# A minibinder against a Bacillales phosphoribosyltransferase domain-containing protein

The target is a phosphoribosyltransferase domain-containing protein from Bacillales.

Target sequence: MSYLNEGNGIHYLCNYIPYRLQSGEVNPRFDRKSGLILDVKSDEIKGINYFLPLLDELIPDGVAIAVVPSHNPQKTDGGLYRLARNLASQNNRIDATSCLIRKYMIDKLANGGNRQIEVHMRSIGITNSQLVKNQKVIVLDDVTTTGNSLLACQKILLSAGASKVKLIALGQTEGY

Starting binder sequence: MARISEALLDRALPESFDGFDTDELVGLVGHYAPENDIDDEAAVDALIDAIRKLRPKYSDATLEEFREAVRAELAQ

Modelled complex:
């Protein structure tokens, strides 16, 4: 049975544990699940096959499945999308993976950018909103830190008429 | 300077590498080194150090440009 943790209204399956500490030392707590999250991010079947049954158990039948868009508008496929589409293809769910789009490139957080929810609110748009109107929606992300991209997606989907929006990341980066 | 297999370099720098920050790329090295039977800690550390040094300088690079920069760094 999978445990679902929660912080700031965001559910996550495990901690993402970085391989190195800020000191530069190897993090002795780096684990297989952190690597499997990276496998999803790399579109590797090992990661997708690990997380798919765990999420399928937790996600109700009949809900819509959406995805947090990349910081790069041109990146509209990959392992997170494959995982989400596989989930959406079962149990009478709705594939809403096309609904949240990145309208323009934003800076990666590694360079001190884009932590504010307002950056995500402005840069994320919606298409095919008929897929989420009056629906319960699950929004998926692979690794979350502040959760601001997920929270922005929630606000956008509610404004588009979703009846409820739940937020799930595969991992929350430890130390946030 | 220790040498790293091309298999590990290719796994640690995937086609989607621009979506990974520096610490995530380092995580790929740590994740895949055992899978590629690389247990030489010095070689793994050298690869990690090269990625950490070069990633900020090569933010606009193509994947192949970044791979070549890493190879050059490891050859020194």
């Amino acid at each position: 049975m999978s445990y679902l943790n929660e912080g700031n209204g965001i559910h996550y399956l495990c901690n993402y544990i970085p391989y190195r500490l800020q000191s530069g030392e190897v993090n002795p707590r780096f684990d297989r699940k952190s690597g499997l999250i990276l496998d999803v991010k790399s579109d590797e079947i090992k990661g997708i096959n690990y997380f798919l049954p765990l999420l399928d158990e937790l996600i109700p039948d009949g809900v819509a499945i959406a995805v947090v868009p990349s910081h790069n508008p041109q990146k509209t496929d990959g392992g997170l999308y494959r995982l989400a589409r596989n989930l959406a293809s079962q149990n009478n769910r709705i594939d809403a993976t096309s609904c949240l789009i990145r309208k323009y490139m934003i800076d990666k957080l590694a360079n001190g950018g884009n932590r504010q929810i307002e950056v995500h609110m402005r840069s994320i748009g919606i298409t095919n909103s008929q897929l989420v109107k009056n629906q319960k929606v699950i929004v998926l992300d692979d690794v979350t830190t502040t959760g601001n991209s997920l929270l922005a997606c929630q606000k956008i989907l509610l404004s588009a008429g979703a009846s409820k929006v739940k937020l799930i990341a595969l991992g929350q980066t430890e130390g946030y | 300077m220790a040498r790293i297999s091309e298999a590990l370099l290719d796994r640690a720098l995937p086609e989607s590498f621009d979506g990974f920050d520096t610490d995530e790329l380092v995580g790929l090295v740590g994740h895949y080194a055992p899978e590629n039977d690389i247990d030489d800690e010095a070689a793994v550390d050298a690869l990690i150090d090269a990625i950490r040094k070069l990633r900020p300088k090569y933010s606009d690079a193509t994947l192949e440009e970044f791979r070549e920069a890493v190879r050059a760094e490891l050859a020194q």

All structures and binding outcomes here are computational estimates, and none has been measured.

## The binder loop around Asp18

The model says that p.Phe17Ile with p.Ala42Glu leaves the interface essentially intact. Neither position, in a loop and helix 3 respectively, touches the target steadily before or after. Binder Asp18 gains contacts with target Asn72 and Lys75 without evident benefit, and the starting design remains the incumbent.

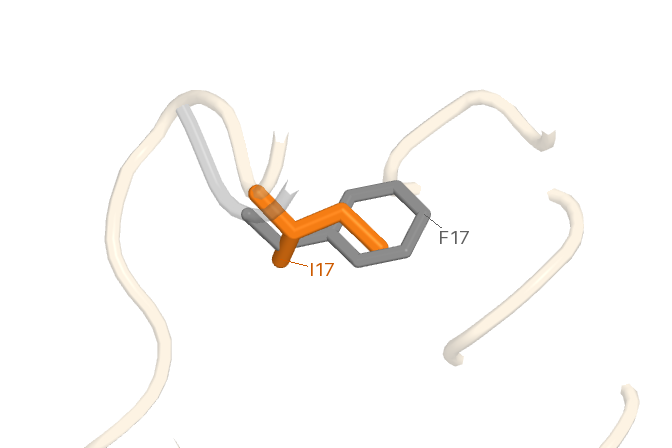
Mutation p.Phe17Ile, with the old side chain gray and the new one orange; target residues, blue in close-ups, are too distant to appear. Here and below, any dashes link polar atoms that lie close in one sampled model; the discussion ignores those that don't recur across predictions.

Modeled together, p.Asp18Phe and p.Phe20Glu appear to impair binding severely. In the incumbent, Asp18 only grazes the target, whereas Phe20 rests against target Leu38, Lys41 and Ser42. The mutant has no reliable pose. Replacing that ring with a charge is a plausible cause, although the mutations are not separated.

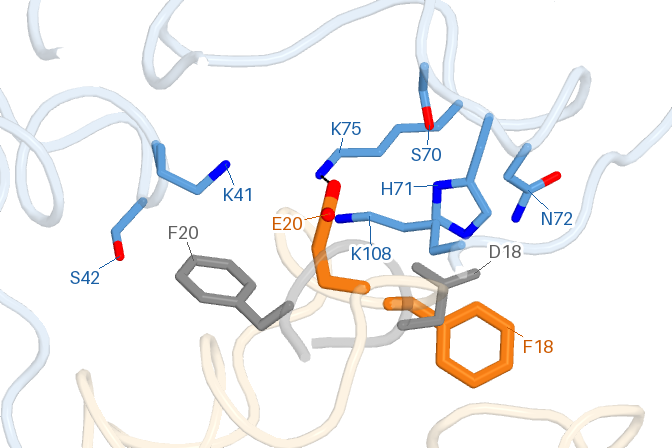
Mutations p.Phe20Glu and p.Asp18Phe near target Lys41, Ser42, His71 and Asn72.

Relative to the incumbent, p.Ala2Pro, p.Asp18Glu and p.Lys53Arg scarcely alter the predicted association. The longer acid at position 18 reaches target Asn72 with a hydrogen bond, while positions 2 and 53 make no lasting contact. An added hydrogen bond need not pay, perhaps because water already satisfies exposed polar groups. None is kept.

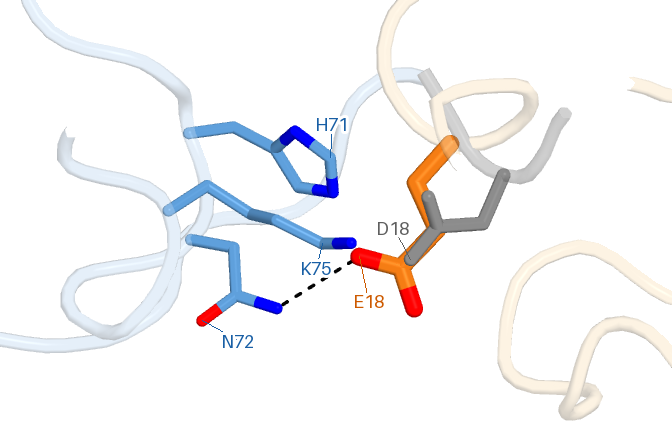
Mutation p.Asp18Glu beside target His71, Asn72 and Lys75.

## Helix 2 and the target's Tyr19 loop

Grafting p.Val26Met and p.Pro34Ala onto the incumbent greatly improves its predicted grip. Like valine, Met26 lies against target Tyr19 and Arg20, but its longer, flexible chain may fit them better. Position 34 has no steady contact, though removing proline could regularize helix 2. Binder Asp23 now nestles against target Pro18 and Tyr19 and hydrogen-bonds to the Tyr19 backbone, while binder Tyr32 loses its bond to target Asp39. The credit cannot be divided, and both mutations enter the new incumbent.

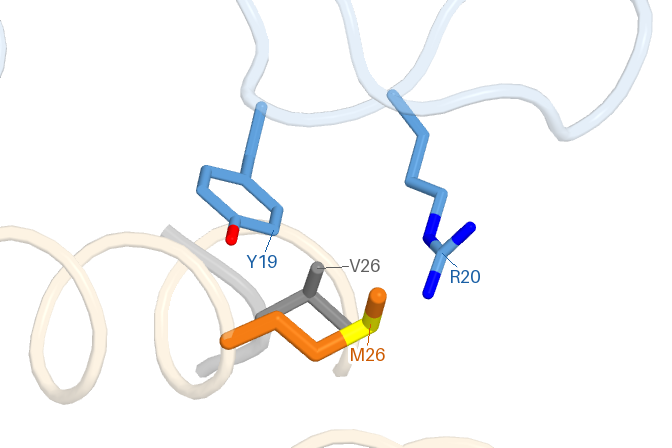
Mutation p.Val26Met beside target Tyr19 and Arg20.

Introduced into the binder, p.Phe20Gln and p.Ser59Ile give a badly compromised predicted affinity, with no dependable pose. Ser59 sits in a loop without steady target contact, so suspicion falls on Phe20. Glutamine is uncharged, but offers no broad nonpolar face to target Lys41 and Ser42.

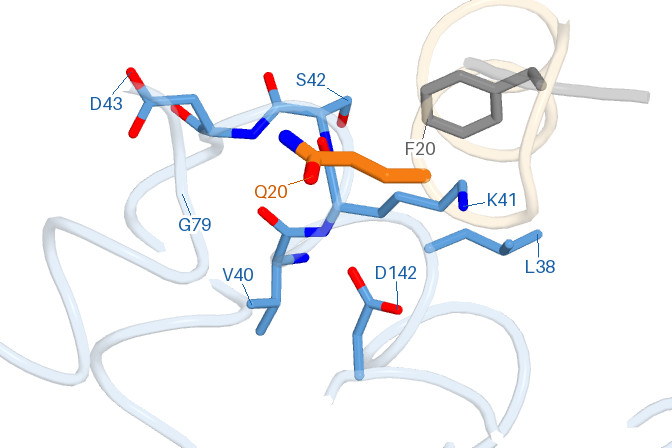
Mutation p.Phe20Gln, overlaid on the earlier pose, near target Leu38, Lys41 and Ser42.

According to the model, p.Glu15Ala with p.Asp23Leu weakens the interface drastically. The mutant cannot be placed with confidence. Loop residue Glu15 merely brushes target Lys75, but Asp23 hydrogen-bonds to the backbone of target Tyr19 and Arg20. Leucine's side chain cannot accept such bonds, which probably matters more.

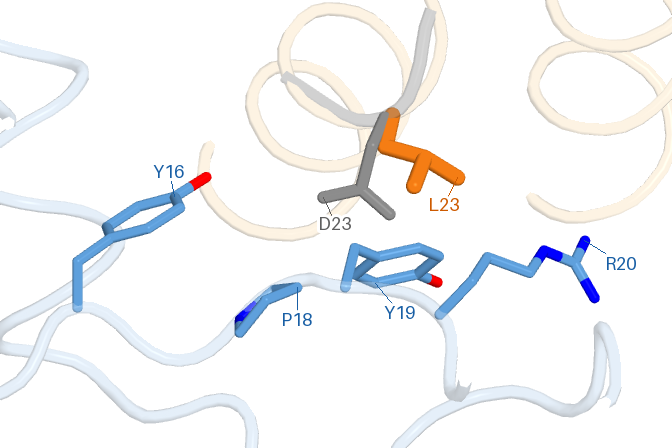
Mutation p.Asp23Leu, overlaid on the earlier pose, near target Pro18, Tyr19 and Arg20.

The next mutant modeled carries p.Asp23Glu and p.Glu35Lys, and it appears to bind far more weakly. Glu23 retains target Pro18 and the Tyr19 backbone and reaches Tyr16, but gives up the Tyr19 packing and the Arg20 backbone bond. Binder Met26 also leaves Tyr19.

Further along helix 2, Lys35 trades salt bridges with target Arg32 and Lys46 for a pairing with Asp39. Binder Asp45 and Ile48 gain contacts with target Arg20, evidently without compensating. The longer acid, the charge reversal or both may be responsible.

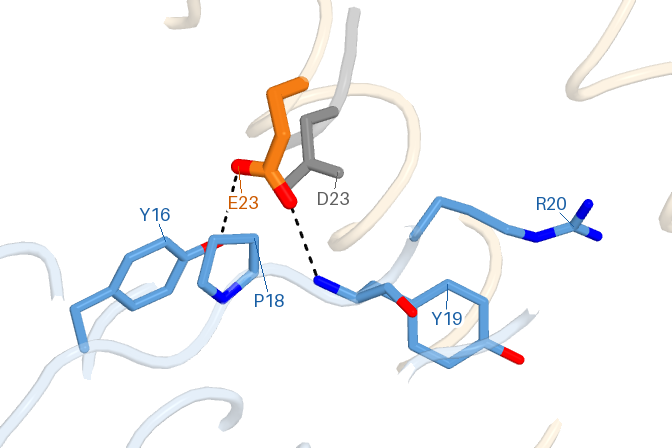
Mutation p.Asp23Glu beside target Tyr16, Pro18, Tyr19 and Arg20.

Relative to the incumbent, p.Glu15Tyr, p.Met26Thr and p.Arg52Ile weaken the predicted association. Tyr15 finds no stable partner, and the short Thr26 keeps target Tyr19 but loses Arg20. In helix 3, Ile52 stays against target Arg20 while removing a close approach of positive charges. Any relief seems outweighed, possibly by the shorter reach at position 26.

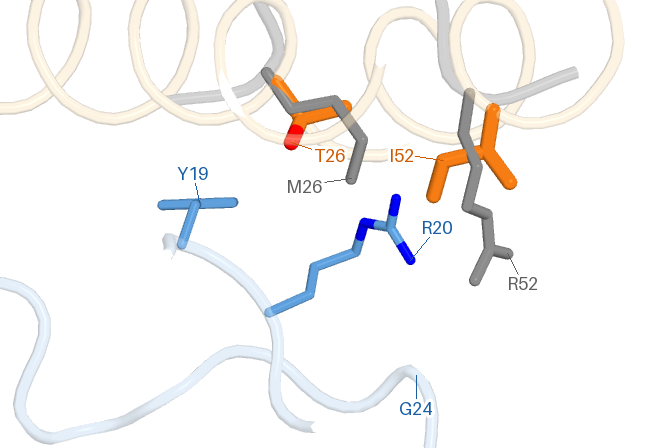
Mutations p.Met26Thr and p.Arg52Ile near target Tyr19 and Arg20.

## The binding loop and the flanking helices

Grafting on p.Glu15Trp, p.Asp18Leu and p.Gly19Glu loosens the predicted grip. Trp15 makes no steady contact, and Leu18 forfeits the hydrogen bonds that aspartate makes with target Asn72 and Lys108. Glu19 keeps the backbone bond to target Lys41 and adds contacts with Ser70, Lys75 and Lys108. Those gains may not repay the loss of a polar residue at 18 or of glycine's conformational freedom.

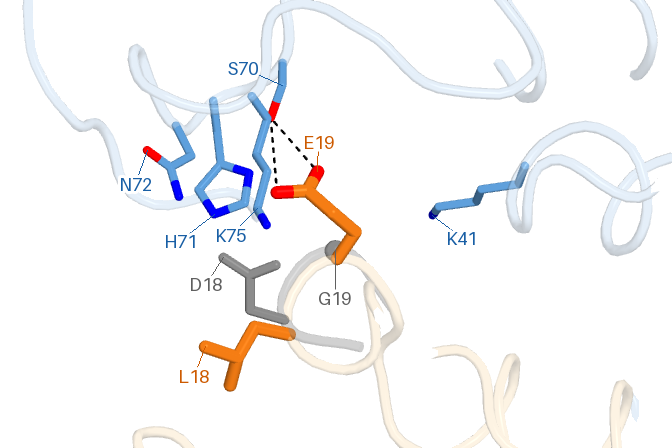
Mutations p.Gly19Glu and p.Asp18Leu near target Lys41, Ser70, Asn72 and Lys75.

With p.Phe20Glu, p.Glu35Ser and p.Ile48Asp introduced, predicted affinity falls steeply and no credible pose emerges. The mutations remove the ring against target Lys41 and Ser42, the acid paired with target Arg32 and Lys46, and the helix 3 hydrocarbon against target Tyr19. Any of these losses could contribute.

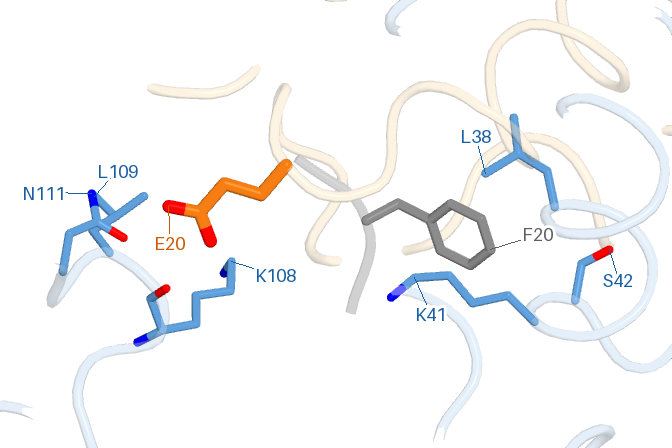
Mutation p.Phe20Glu, overlaid on the earlier pose, near target Leu38, Lys41 and Ser42.

The model says that p.Asp23Asn with p.Met26Phe greatly weakens the interface, leaving the pose uncertain. Both positions face target Tyr19 and Arg20 in the incumbent. Asparagine matches aspartate in size but should accept backbone hydrogen bonds less strongly, and a rigid phenyl ring may not fit where methionine bends.

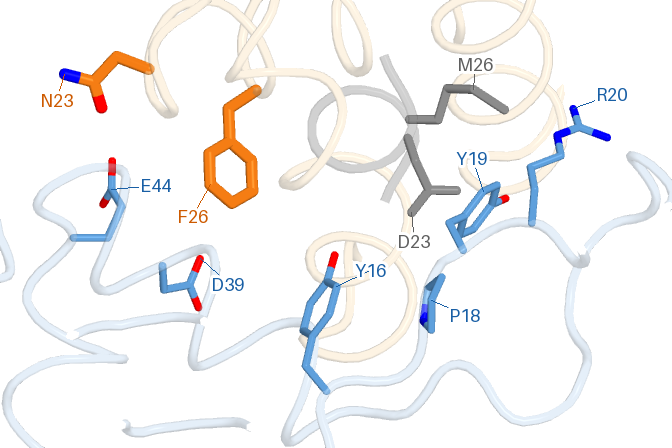
Mutations p.Asp23Asn and p.Met26Phe, overlaid on the earlier pose, near target Pro18, Tyr19 and Arg20.

Modeled as a set, p.Ala2Pro, p.Phe17Ile and p.Ala42Glu appear to enhance binding, and all pass into the new incumbent. None of these positions touches the target steadily, and each mutation has already appeared in a neutral mutant. Binder Asp18 gains a backbone hydrogen bond to target Lys75, but it does so in the first mutant too, so the contacts do not explain the improvement.

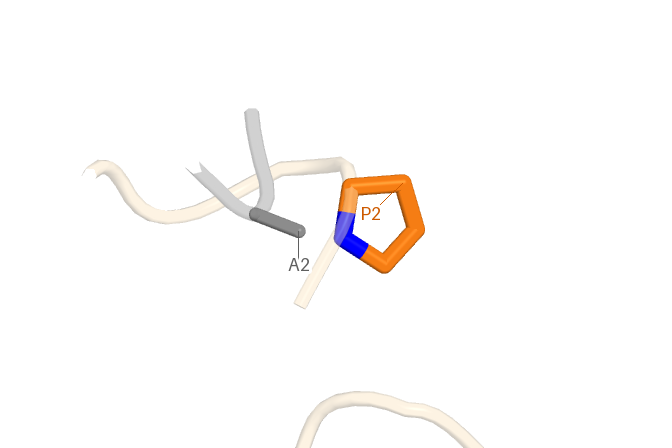
Mutation p.Ala2Pro, with no target residue close enough to draw.

## The target's Leu38 helix and nearby lysines

Relative to this incumbent, p.Thr22Pro, p.Leu28Ala and p.Asp60Pro sharply weaken the predicted association, and the binder finds no settled position. Of the original residues, only Leu28 holds a steady contact, covering target Leu38 from helix 2. Alanine is probably too small for that role, though either proline could also disturb the fold.

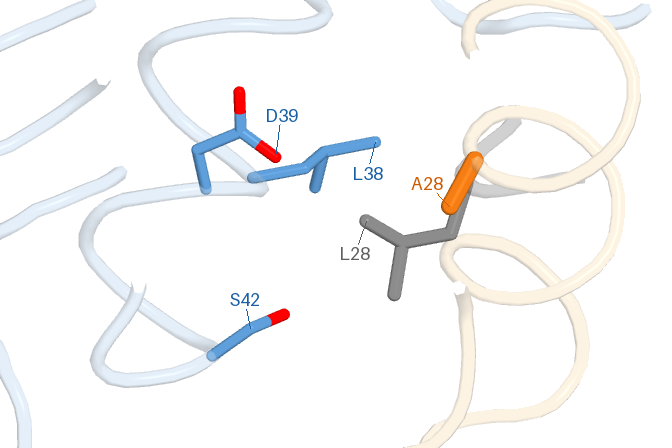
Mutation p.Leu28Ala, overlaid on the earlier pose, near target Leu38, Asp39 and Ser42.

Grafting on p.Asp18Thr, p.Glu24Asp and p.His31Arg loosens the predicted grip so much that no pose is trustworthy. In the incumbent, Asp18 bonds to target Asn72 and Lys75, and Glu24 lies across target Leu38 while pairing with Lys41 and Lys108. His31 sits over target Gly35 and hydrogen-bonds to Asp39. Asp24 may fall short of the lysines, and Arg31 may be too long for its niche despite a charge that suits Asp39.

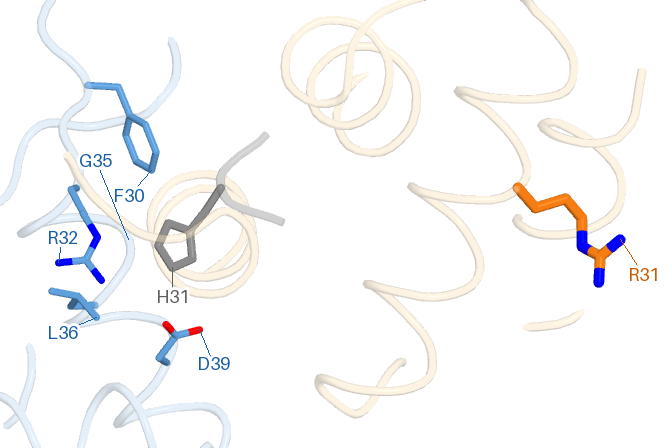
Mutation p.His31Arg, overlaid on the earlier pose, near target Phe30, Gly35 and Asp39.

Introduced together, p.Gly19Tyr and p.Gly30Tyr give a much lower predicted affinity and no clear binding mode. Binder Gly19 bonds through its backbone to target Lys41 and Lys108, while Gly30 in helix 2 just skims target Tyr19. Large rings at these sites could crowd the partners apart or distort the binder.

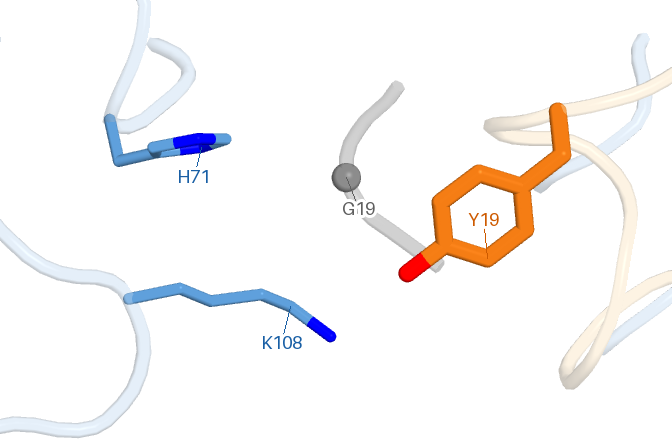
Mutation p.Gly19Tyr, overlaid on the earlier pose, near target His71 and Lys108.

The model indicates that p.Leu28Asp with p.Glu35Asp severely weakens the interface, and it offers no firm placement. Asp28 would put a charge against the hydrocarbon of target Leu38. Asp35 keeps its charge, but may be too short to bridge target Arg32 and Lys46.

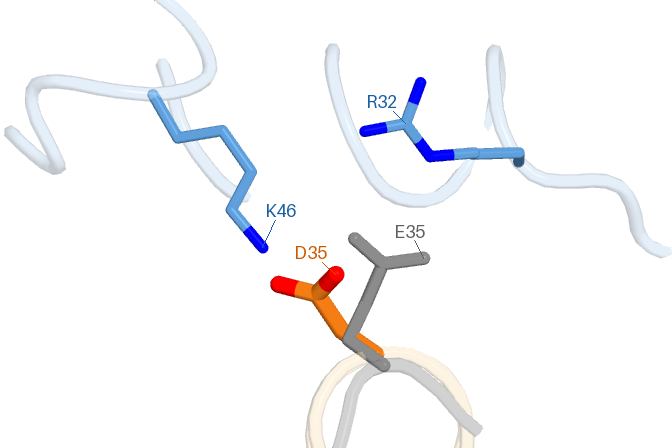
Mutation p.Glu35Asp, overlaid on the earlier pose, near target Arg32 and Lys46.

Modeled next are p.Phe20Leu and p.Asp21Glu, which appear to impair binding. Leu20 still meets target Lys41 and Ser42, and Glu21 preserves the salt bridge to target Lys108. The losses fall on neighbors: binder Asp18 lets go of target Asn72, Gly19 of Lys41, and Asp23 of Pro18. Even conservative mutations seem able to shift this loop.

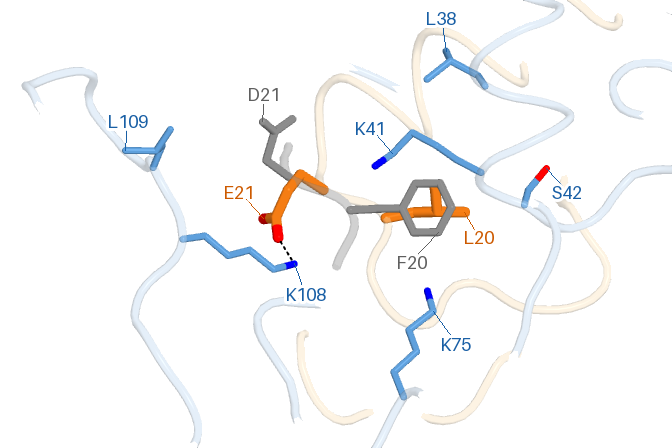
Mutations p.Phe20Leu and p.Asp21Glu near target Lys41, Ser42 and Lys108.

Relative to the incumbent, p.Phe20Tyr, p.Glu24Arg and p.Glu35Asp weaken the predicted association heavily, leaving the complex unresolved. Arg24 would confront target Lys41 and Lys108 with a like charge, and Asp35 again shortens the reach toward target Arg32 and Lys46. The hydroxyl of Tyr20 cannot be judged apart from these changes.

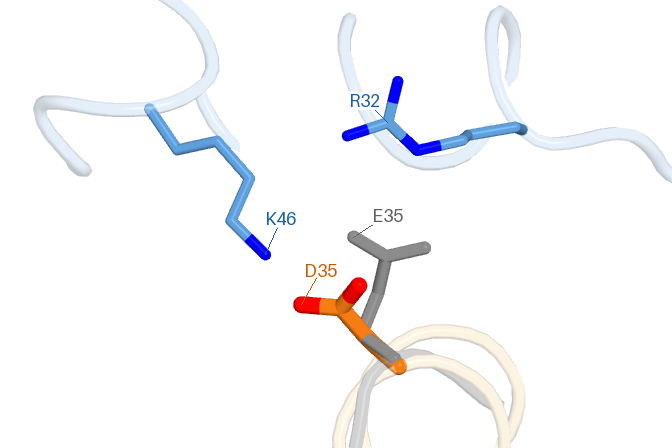
Mutation p.Glu35Asp, overlaid on the earlier pose, beside target Arg32 and Lys46.

## The assembled interface

The best design carries p.Ala2Pro, p.Phe17Ile, p.Val26Met, p.Pro34Ala and p.Ala42Glu. Its interface is modeled with confidence, and it is predicted to bind far better than the starting design.

Final binder sequence: MPRISEALLDRALPESIDGFDTDELMGLVGHYAAENDIDDEEAVDALIDAIRKLRPKYSDATLEEFREAVRAELAQ

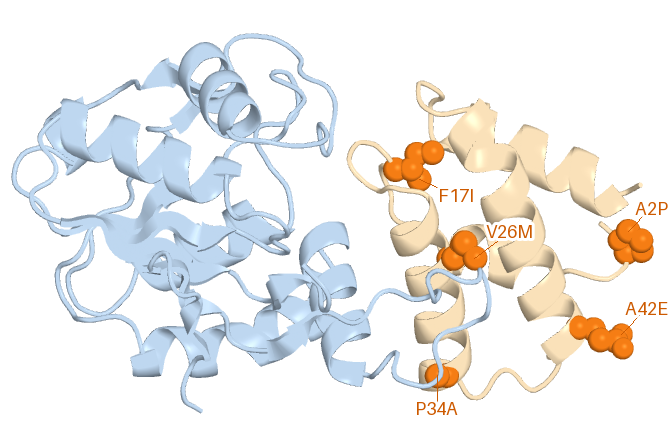
The final complex, with the target pale blue, the binder pale orange and side chains that differ from the start as orange spheres.

Because every mutant combines mutations, preferences at individual positions are inferences. The predictions favor nonpolar binder side chains of particular shape: Phe20 against target Lys41 and Ser42, Met26 against Tyr19 and Arg20, Leu28 against Leu38, and Ile48 against Tyr19.

Around these, they favor acids of matched length. Binder Asp23 meets the backbone of target Tyr19 and Arg20, Glu24 pairs with Lys41 and Lys108, Asp21 with Lys108, and Glu35 with Arg32 and Lys46. Binder position 18 accommodates aspartate or glutamate toward target Asn72, Gly19 supplies backbone bonds to Lys41 and Lys108, and a compact His31 suits Gly35 and Asp39.

The predictions disfavor polar replacements for the nonpolar anchors, positive charge at 24 or 35, changes in the length of the acids at 23, 24 and 35, and bulk in place of Gly19 and Gly30. New contacts alone do not signal better predicted binding, especially when established ones are lost to make them.